User: What is the target, and where does the binder sit on it?

Target sequence: MAEFKTNVMRMLDKEKVPYTPHTYDHGDGAIDGASVAAKMGQDPARVFKTLVTQGAGKSYFVFVVPVLAELDLKKAAKSVGEKSVAMLHVADINKVTGYVRGGCSPLGMKKAYRTVFDRSALAGASIIVSGGRIGYQIELAPEELIRLARADTADIICG

Starting binder: QEERERLVDFLFQEANDLVFEFEMDNGRKLTLSEIEELAKEYAEEEGMEGYFEEIYRYALYFVFFDEMEDVDIYNEEQLYEASRKVRLRYQ

In silico complex, binder last:
């Protein structure tokens, strides 16, 4: 396991971006970001989930928010210039992203989608996101992750 | 059913890694024969020969992602039929 690298980790290596890999046991079936953060003893304010949406114009948009936060669909739509966005159905995650549910990362999707991080991503020295597979996370500087994802930042969470 | 879905998730993720590594290392897509060879070599190396067909079909999925995007990866019949069509189209 220490030598195994996900596609996301290989991308980071190629770009020479420092990161800390984390692994977690998923045999209990708990793979949502909040459950994983609790299991790992991680600060949930620094653990982010990757959400995929479809806009009224039928384009897909990716939003990256803290695991305990809820995406504000109106703020999200505004951040990408759409009249509205809706959460992608779980059954469509594979064909849109090439990932499985619980393994979705803002890096390494099969197609490029416009991506927005909640502005809280820049509030700390590190950010933790999925490593692109169930059981793996990466921890790195948020500015590097945002740059590699070619993402914008905006206020996109509820409250 | 939950156990079956975990197996699908695992094999799907393995196939994604195999295809990604090849394409990153070689700067091009795999050919049909290379996809079959890659899946076979992986199955033998990992002691998973009984899953060769599934690994192969998921690898086809990732190489021909744009052609197979309507496939439910948890539906064996859909995956089989979509894979067959892709193989015929590009043979």
């Amino acid at each position: 396991m220490a030598e195994f690298k996900t596609n996301v980790m290989r991308m980071l290596d190629k770009e020479k971006v420092p990161y800390t890999p984390h692994t977690y046991d998923h045999g209990d079936g708990a793979i949502d970001g909040a459950s994983v953060a609790a299991k790992m003893g991680q600060d949930p304010a620094r653990v982010f989930k990757t959400l995929v949406t479809q806009g009224a114009g039928k384009s897909y948009f990716v939003f990256v928010v803290p695991v305990l936060a809820e995406l504000d669909l109106k703020k999200a739509a505004k951040s990408v210039g759409e009249k509205s966005v809706a959460m992608l159905h779980v059954a469509d995650i594979n064909k849109v992203t090439g990932y499985v549910r619980g393994g979705c990362s803002p890096l390494g999707m099969k197609k490029a989608y416009r991506t927005v991080f909640d502005r809280s991503a820049l509030a700390g020295a590190s950010i933790i996101v999925s490593g692109g597979r169930i059981g793996y996370q990466i921890e790195l500087a948020p500015e590097e992750l945002i740059r590699l994802a070619r993402a914008d930042t905006a206020d996109i969470i509820c409250g | 059913q939950e156990e079956r879905e975990r197996l699908v998730d695992f094999l799907f993720q393995e196939a994604n890694d195999l295809v990604f590594e090849f394409e990153m290392d070689n700067g091009r897509k795999l050919t049909l024969s290379e996809i079959e060879e890659l899946a076979k070599e992986y199955a033998e190396e990992e002691g998973m020969e009984g899953y060769f067909e599934e690994i192969y079909r998921y690898a086809l999925y990732f190489v021909f992602f744009d052609e197979m995007e309507d496939v439910d990866i948890y539906n064996e019949e859909q995956l089989y039929e979509a894979s067959r069509k892709v193989r015929l189209r590009y043979q």

Expert: The target is Cys-tRNA(Pro)/Cys-tRNA(Cys) deacylase. Its site spans helices and loops, mixing nonpolar Phe4, Met11 and Val100 with positively charged Arg10, Lys95, Lys110, Lys111 and Arg133. The 91-residue minibinder meets it with helix 1, helix 3 and the following loop. All structures and binding outcomes here are computed, not measured. Each step is compared with the reference, the best design so far.

User: Does changing Gln13 to Phe and Glu14 to Arg reduce binding?

Expert: Yes, predicted binding falls sharply. In the reference, binder Gln13 lies against target Val100 and Arg133 and hydrogen-bonds to the Ile134 backbone, while binder Glu14 forms a salt bridge with that arginine. The variant has no reliable placement. Lost polar contacts and repulsion between arginines are both plausible causes.

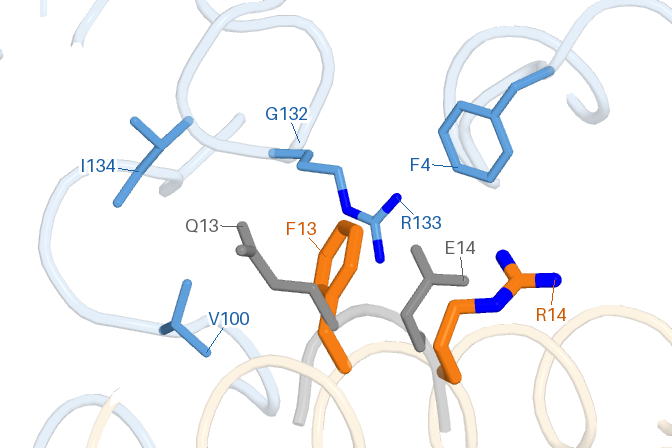
Gln13 to Phe and Glu14 to Arg, with old side chains gray, new ones orange, and target residues including Val100, Arg133 and Ile134 blue. Each close-up shows one of several predicted models, with close polar atoms joined by dashes; some don't hold up in repeat predictions, and the text doesn't count them.

User: Does Phe10 to Tyr give the target a stronger partner?

Expert: No, a roughly equivalent one is predicted, so the reference stays. Either ring on helix 1 only grazes target Arg133, which probably leaves the added hydroxyl little to do.

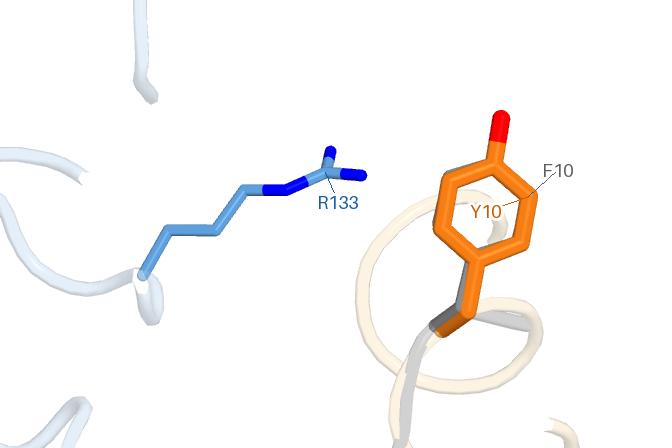
Phe10 to Tyr beside target Arg133.

User: Which direction does binding move with Gln13 to Glu and Asp17 to Tyr?

Expert: It stays about flat in the prediction, and neither change is kept. Binder Glu13 preserves the glutamine's contacts and adds packing with target Ile134 and a salt bridge to Arg133. Binder position 17 gives up its own bridge to that arginine to rest against target Phe4. Gains and losses may cancel.

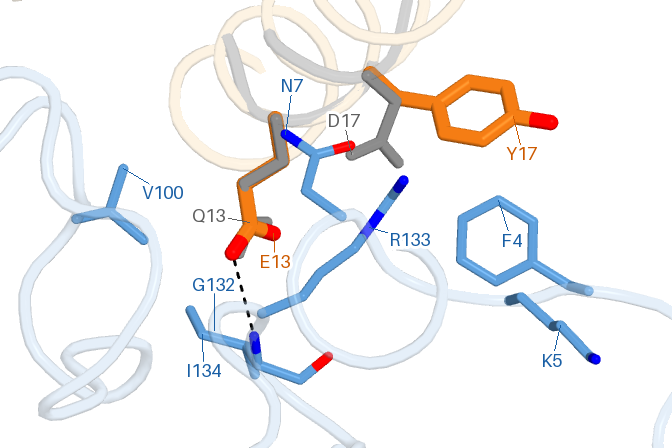
Gln13 to Glu and Asp17 to Tyr near target Phe4, Val100 and Arg133.

User: Is a variant with Gln13 to Leu, Glu14 to Asp and Phe20 to His better, worse or the same?

Expert: Far worse, by prediction, with no dependable bound structure. Leucine cannot make a side-chain hydrogen bond, aspartate has less reach toward target Arg133, and histidine is more polar than the phenylalanine that covers target Asn7, Arg10 and Met11. Any of these could contribute.

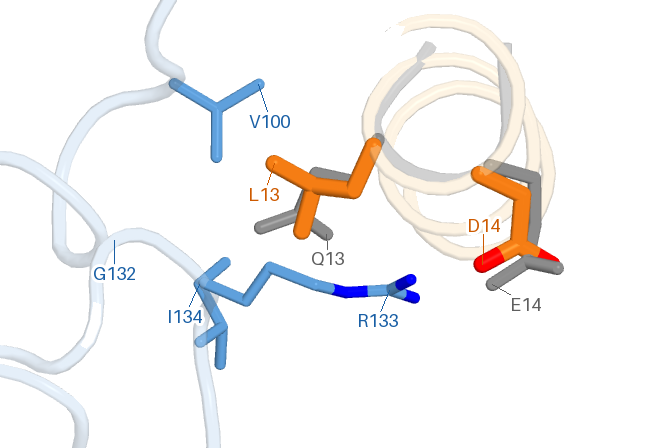
Gln13 to Leu and Glu14 to Asp, overlaid on the reference pose near target Val100 and Arg133.

User: Does Asp70 to Val loosen the binder's hold?

Expert: Yes, the predicted hold is weaker. Both versions of this loop residue only brush target Lys95, and binder Tyr61 even gains hydrogen bonds to the backbone of target Asn94 and Lys95. The contacts do not explain the decline.

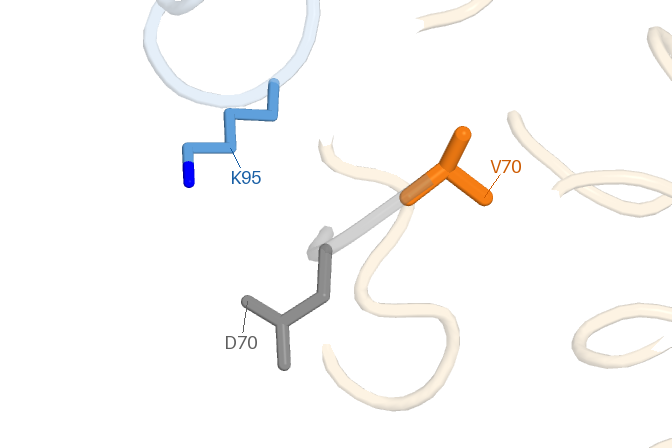
Asp70 to Val beside target Lys95.

User: Does Asp17 to Leu reduce binding?

Expert: No, it increases predicted binding, and this becomes the reference. The helix 1 residue trades its salt bridge with target Arg133 for packing against Phe4 and Thr6, suggesting that a nonpolar side chain suits this patch. Binder Asn16 and Tyr61 also gain hydrogen bonds to the target backbone, but those appear in the Glu13 and Tyr17 variant too, without a net benefit.

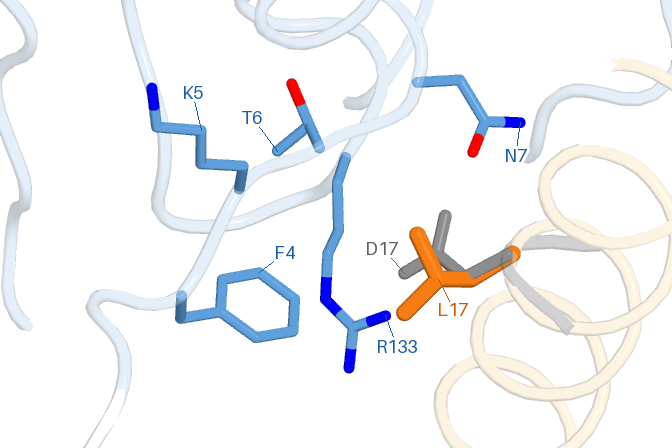
Asp17 to Leu with target Phe4, Thr6 and Arg133.

User: Do Arg6 to Lys, Asp9 to His and Glu14 to Arg make a stronger partner?

Expert: No, a much weaker one is predicted, and its position is uncertain. In the reference, binder Arg6 skims target Gly27, and binder Asp9 lies against target Val100 and Ile134. Reversing the charge opposite target Arg133 is again a suspect, though that change is not isolated.

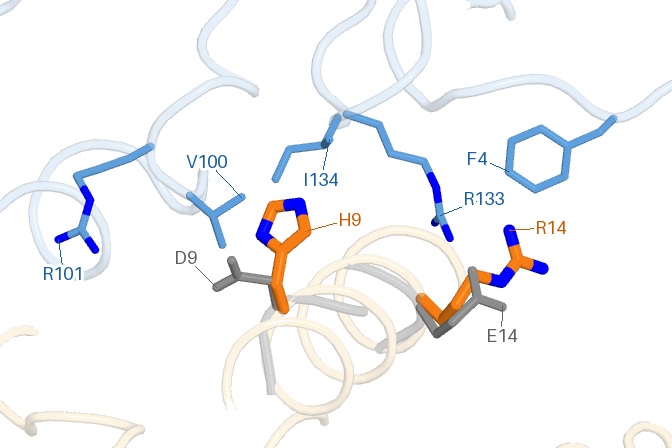
Asp9 to His and Glu14 to Arg, overlaid on the reference pose near target Val100, Arg133 and Ile134.

User: Which way does binding move with Met24 to Phe?

Expert: Predicted binding stays about level, so methionine remains. The ring keeps the contact with target Arg10 and reaches Lys14, but binder Asn16 and Tyr61 each lose a hydrogen bond. Extra bulk at this end of helix 1 seems tolerated without adding much.

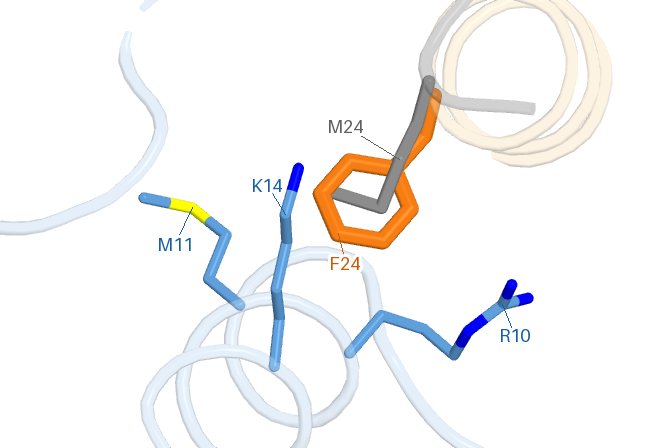
Met24 to Phe with target Arg10, Met11 and Lys14.

User: Is the design better, worse or the same with Gln13 to Arg, Glu21 to Gln and Tyr61 to Trp?

Expert: Much worse in the prediction, with no trustworthy docking. The changes put a positive charge near target Arg133, remove the salt bridge to target Arg10, and replace the helix 3 tyrosine that bonds to the backbone of target Asn94 and Lys95. Their effects cannot be separated.

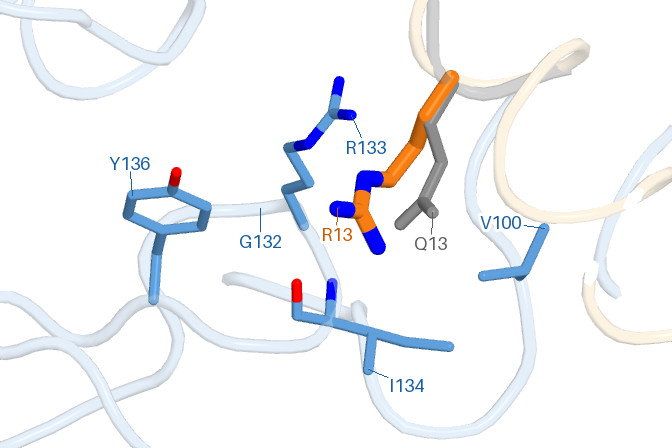
Gln13 to Arg, overlaid on the reference pose near target Val100, Arg133 and Ile134.

User: Do Glu54 to Val and Met68 to Phe weaken the hold?

Expert: No, the modelled hold becomes firmer, and both join the reference. Neither position 54 in helix 3 nor position 68 in the loop contacts the target consistently, before or after. Elsewhere, binder Phe20 gains packing with target Arg10, while binder Asp25 loses its salt bridge to it. An effect on the binder's own shape is possible, but the contacts offer no clear explanation.

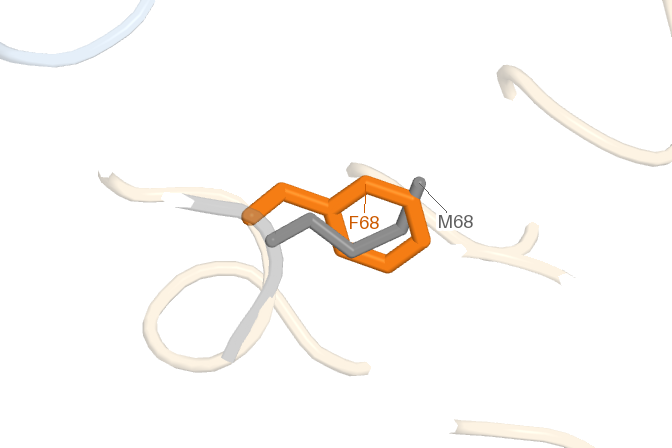
Met68 to Phe, with no target residue close enough to draw.

User: Do Phe12 to Gly and Leu17 to Tyr reduce binding?

Expert: Yes, computed binding drops steeply, leaving no convincing bound arrangement. Glycine removes the ring that spans target Asn94, Gly98 and Val100, and it may destabilize helix 1. Tyrosine also replaces the leucine against target Phe4. Its earlier tolerance there, in another combination, makes glycine the likelier cause.

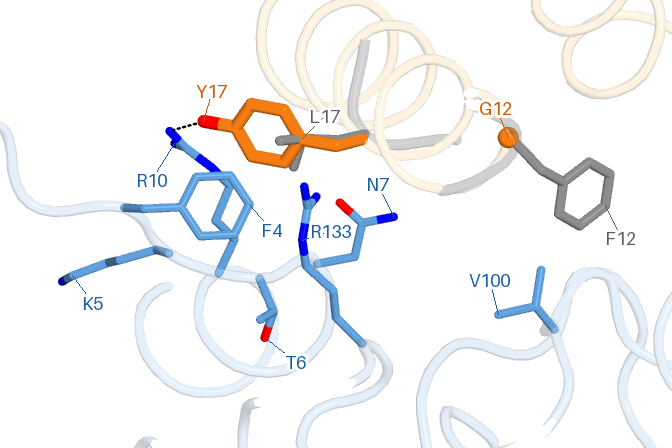
Phe12 to Gly and Leu17 to Tyr near target Phe4, Thr6 and Val100.

User: Does the target get a stronger partner from Met24 to Tyr and Phe65 to Gln?

Expert: No, a far weaker one is expected. Binder Phe65 reaches from the loop to target Lys95, Gly98, Lys110 and Lys111, whereas glutamine retains only Lys110. Binder Phe62 also loses its backbone hydrogen bond, and position 24 shifts from target Arg10 to Lys14. Since position 24 tolerates phenylalanine, lost loop packing is the more plausible cause.

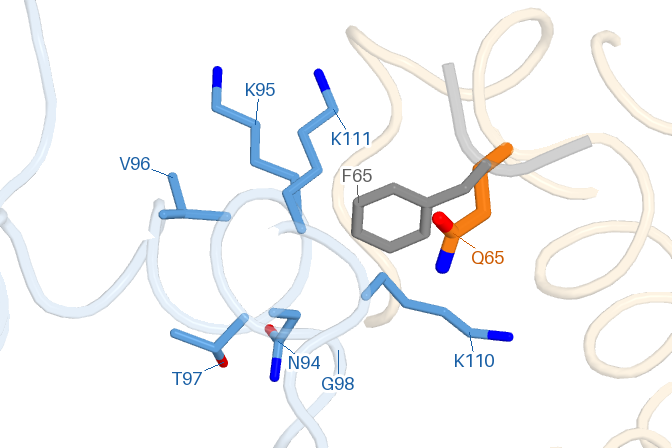
Phe65 to Gln among target Lys95, Gly98, Lys110 and Lys111.

User: Where does binding go with Phe10 to Glu, Asn16 to Thr and Phe20 to Tyr?

Expert: Far downward, by prediction, and the variant cannot be placed with confidence. In the reference, binder Asn16 hydrogen-bonds to target Asn7 and the Gly98 backbone, which threonine may not reach. Binder Tyr20 might crowd target Asn7, Arg10 and Met11, and losing binder Phe10, though it hardly meets the target, could disturb the fold.

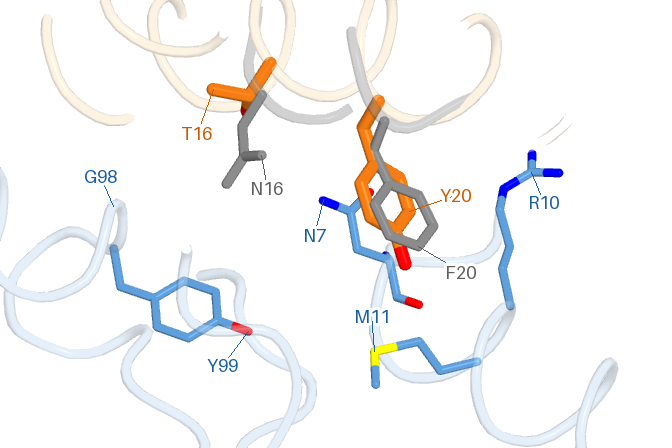
Asn16 to Thr and Phe20 to Tyr, overlaid on the reference pose near target Asn7, Arg10 and Gly98.

User: How does a variant with Phe65 to Ile, Asp66 to Asn and Glu69 to Lys compare?

Expert: It is predicted to be far worse, with no settled binding mode. The loop loses its broadly packed ring and its salt bridge to target Lys111, and gains a positive charge near target Lys95. Both shape and charge probably suit this lysine-rich patch less well.

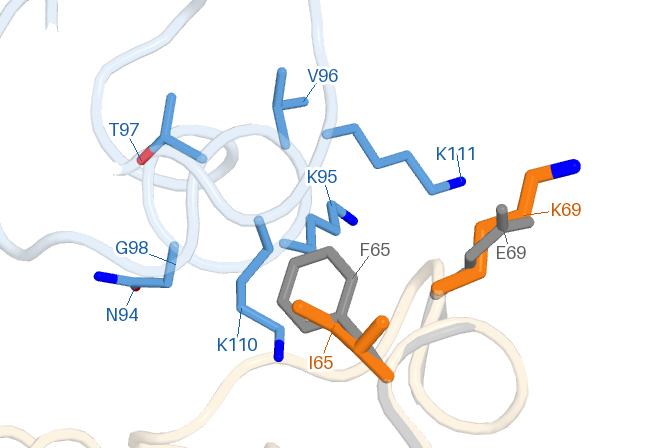
Phe65 to Ile and Glu69 to Lys, overlaid on the reference pose near target Lys95, Lys110 and Lys111.

User: Do Glu21 to Asn, Lys40 to Glu and Phe62 to His reduce the hold?

Expert: No, the predicted hold is firmer, and all three enter the reference. Binder Asn21 replaces a salt bridge to target Arg10 with a hydrogen bond. Binder His62 keeps the packing and backbone hydrogen bond with target Lys110 but leaves Gly98, while binder Asn16 switches its bonding to that lysine. Binder position 40, in helix 2, makes no lasting contact, though added negative charge may suit this positive site. No single change can take the credit.

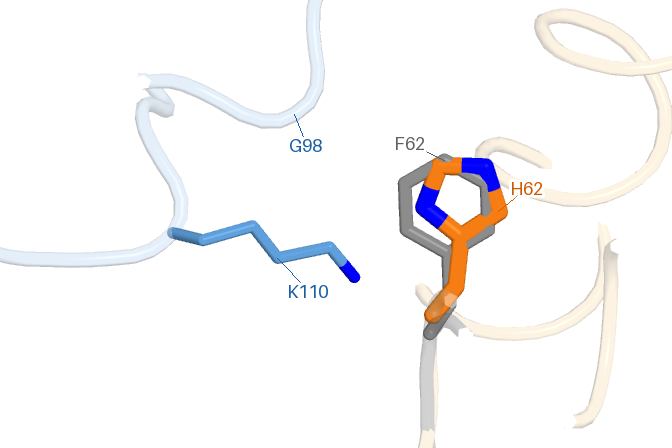
Phe62 to His with target Gly98 and Lys110.

User: Do Arg6 to Gln and Ile73 to Phe reduce binding?

Expert: Yes, predicted binding declines. Binder position 6 loses its hydrogen bond to the backbone of target Gly27. In the loop, Phe73 touches target Lys95 as well as Asn94, but binder Phe65 loses contact with target Lys95, Val96 and Gly98. The new ring may displace the existing one.

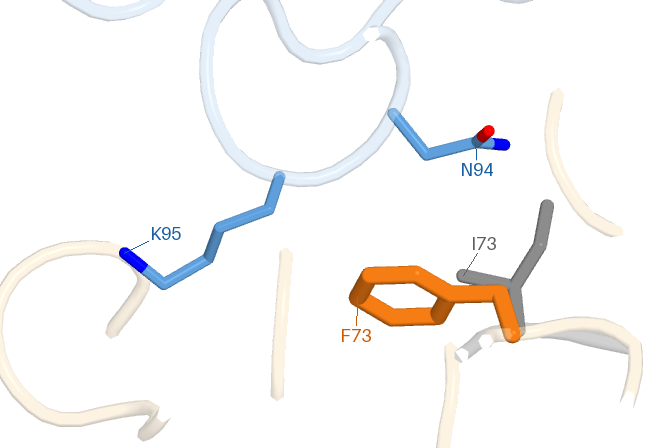
Ile73 to Phe beside target Asn94 and Lys95.

User: Do Phe12 to Lys and Glu69 to Gln yield a stronger partner?

Expert: No, a much weaker one in the prediction. Binder Lys12 still meets target Val100 but loses Asn94 and Gly98. Binder Gln69 gains a hydrogen bond to the target's Lys95 backbone as binder Tyr61 loses one. Together with the glycine variant, this suggests that the ring at position 12 matters, though neither step isolates it.

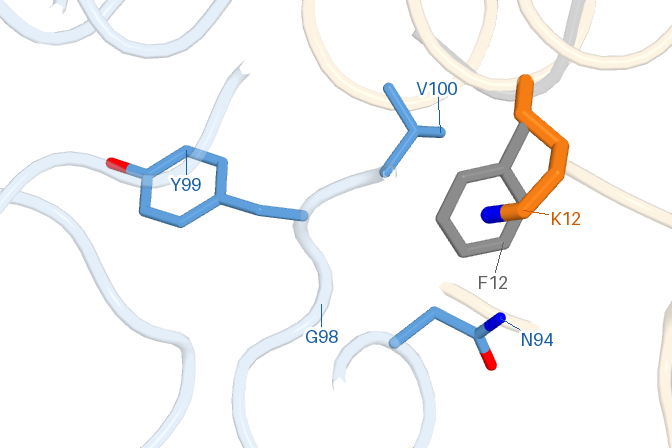
Phe12 to Lys with target Asn94, Gly98 and Val100.

User: Which design is best overall?

Expert: The one carrying Asp17 to Leu, Glu21 to Asn, Lys40 to Glu, Glu54 to Val, Phe62 to His and Met68 to Phe. It is predicted to bind far better than the start, with a confidently modelled interface.

Final binder: QEERERLVDFLFQEANLLVFNFEMDNGRKLTLSEIEELAEEYAEEEGMEGYFEVIYRYALYHVFFDEFEDVDIYNEEQLYEASRKVRLRYQ

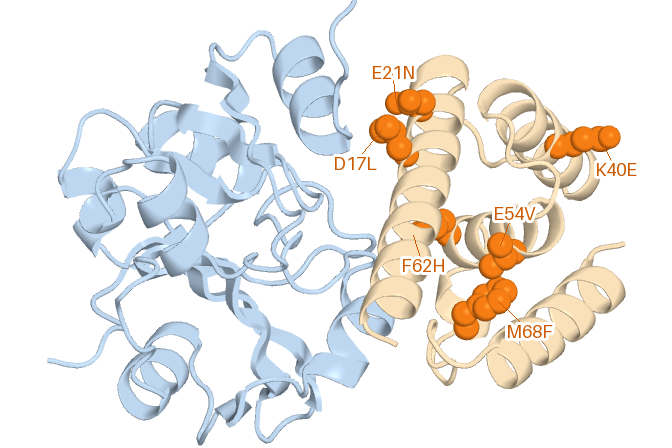
The final complex, with the target pale blue, the binder pale orange and side chains that differ from the start as orange spheres.

User: What does this target want from a binder?

Expert: The predictions favor nonpolar packing along helix 1: Phe12 against target Gly98 and Val100, Leu17 against target Phe4 and Thr6, and Phe20 against target Asn7, Arg10 and Met11. In the loop, they favor aromatic Phe65 among the target's lysines.

Around these, they favor polar or acidic side chains: glutamine or perhaps glutamate at position 13 for the target's Ile134 backbone, Glu14 for target Arg133, and Asp66 for target Lys111. Binder Arg6, Asn16, Asn21, Tyr61 and the His62 backbone supply further hydrogen bonds. Some salt bridges are dispensable, as positions 17 and 21 show.

Designs fare worse in the predictions when they lose the ring at binder position 12 or 65, put positive charge near target Arg133 or Lys95, or add bulk at binder position 73. These warnings come from combined changes, so each is less certain than the isolated preference for leucine over aspartate at position 17.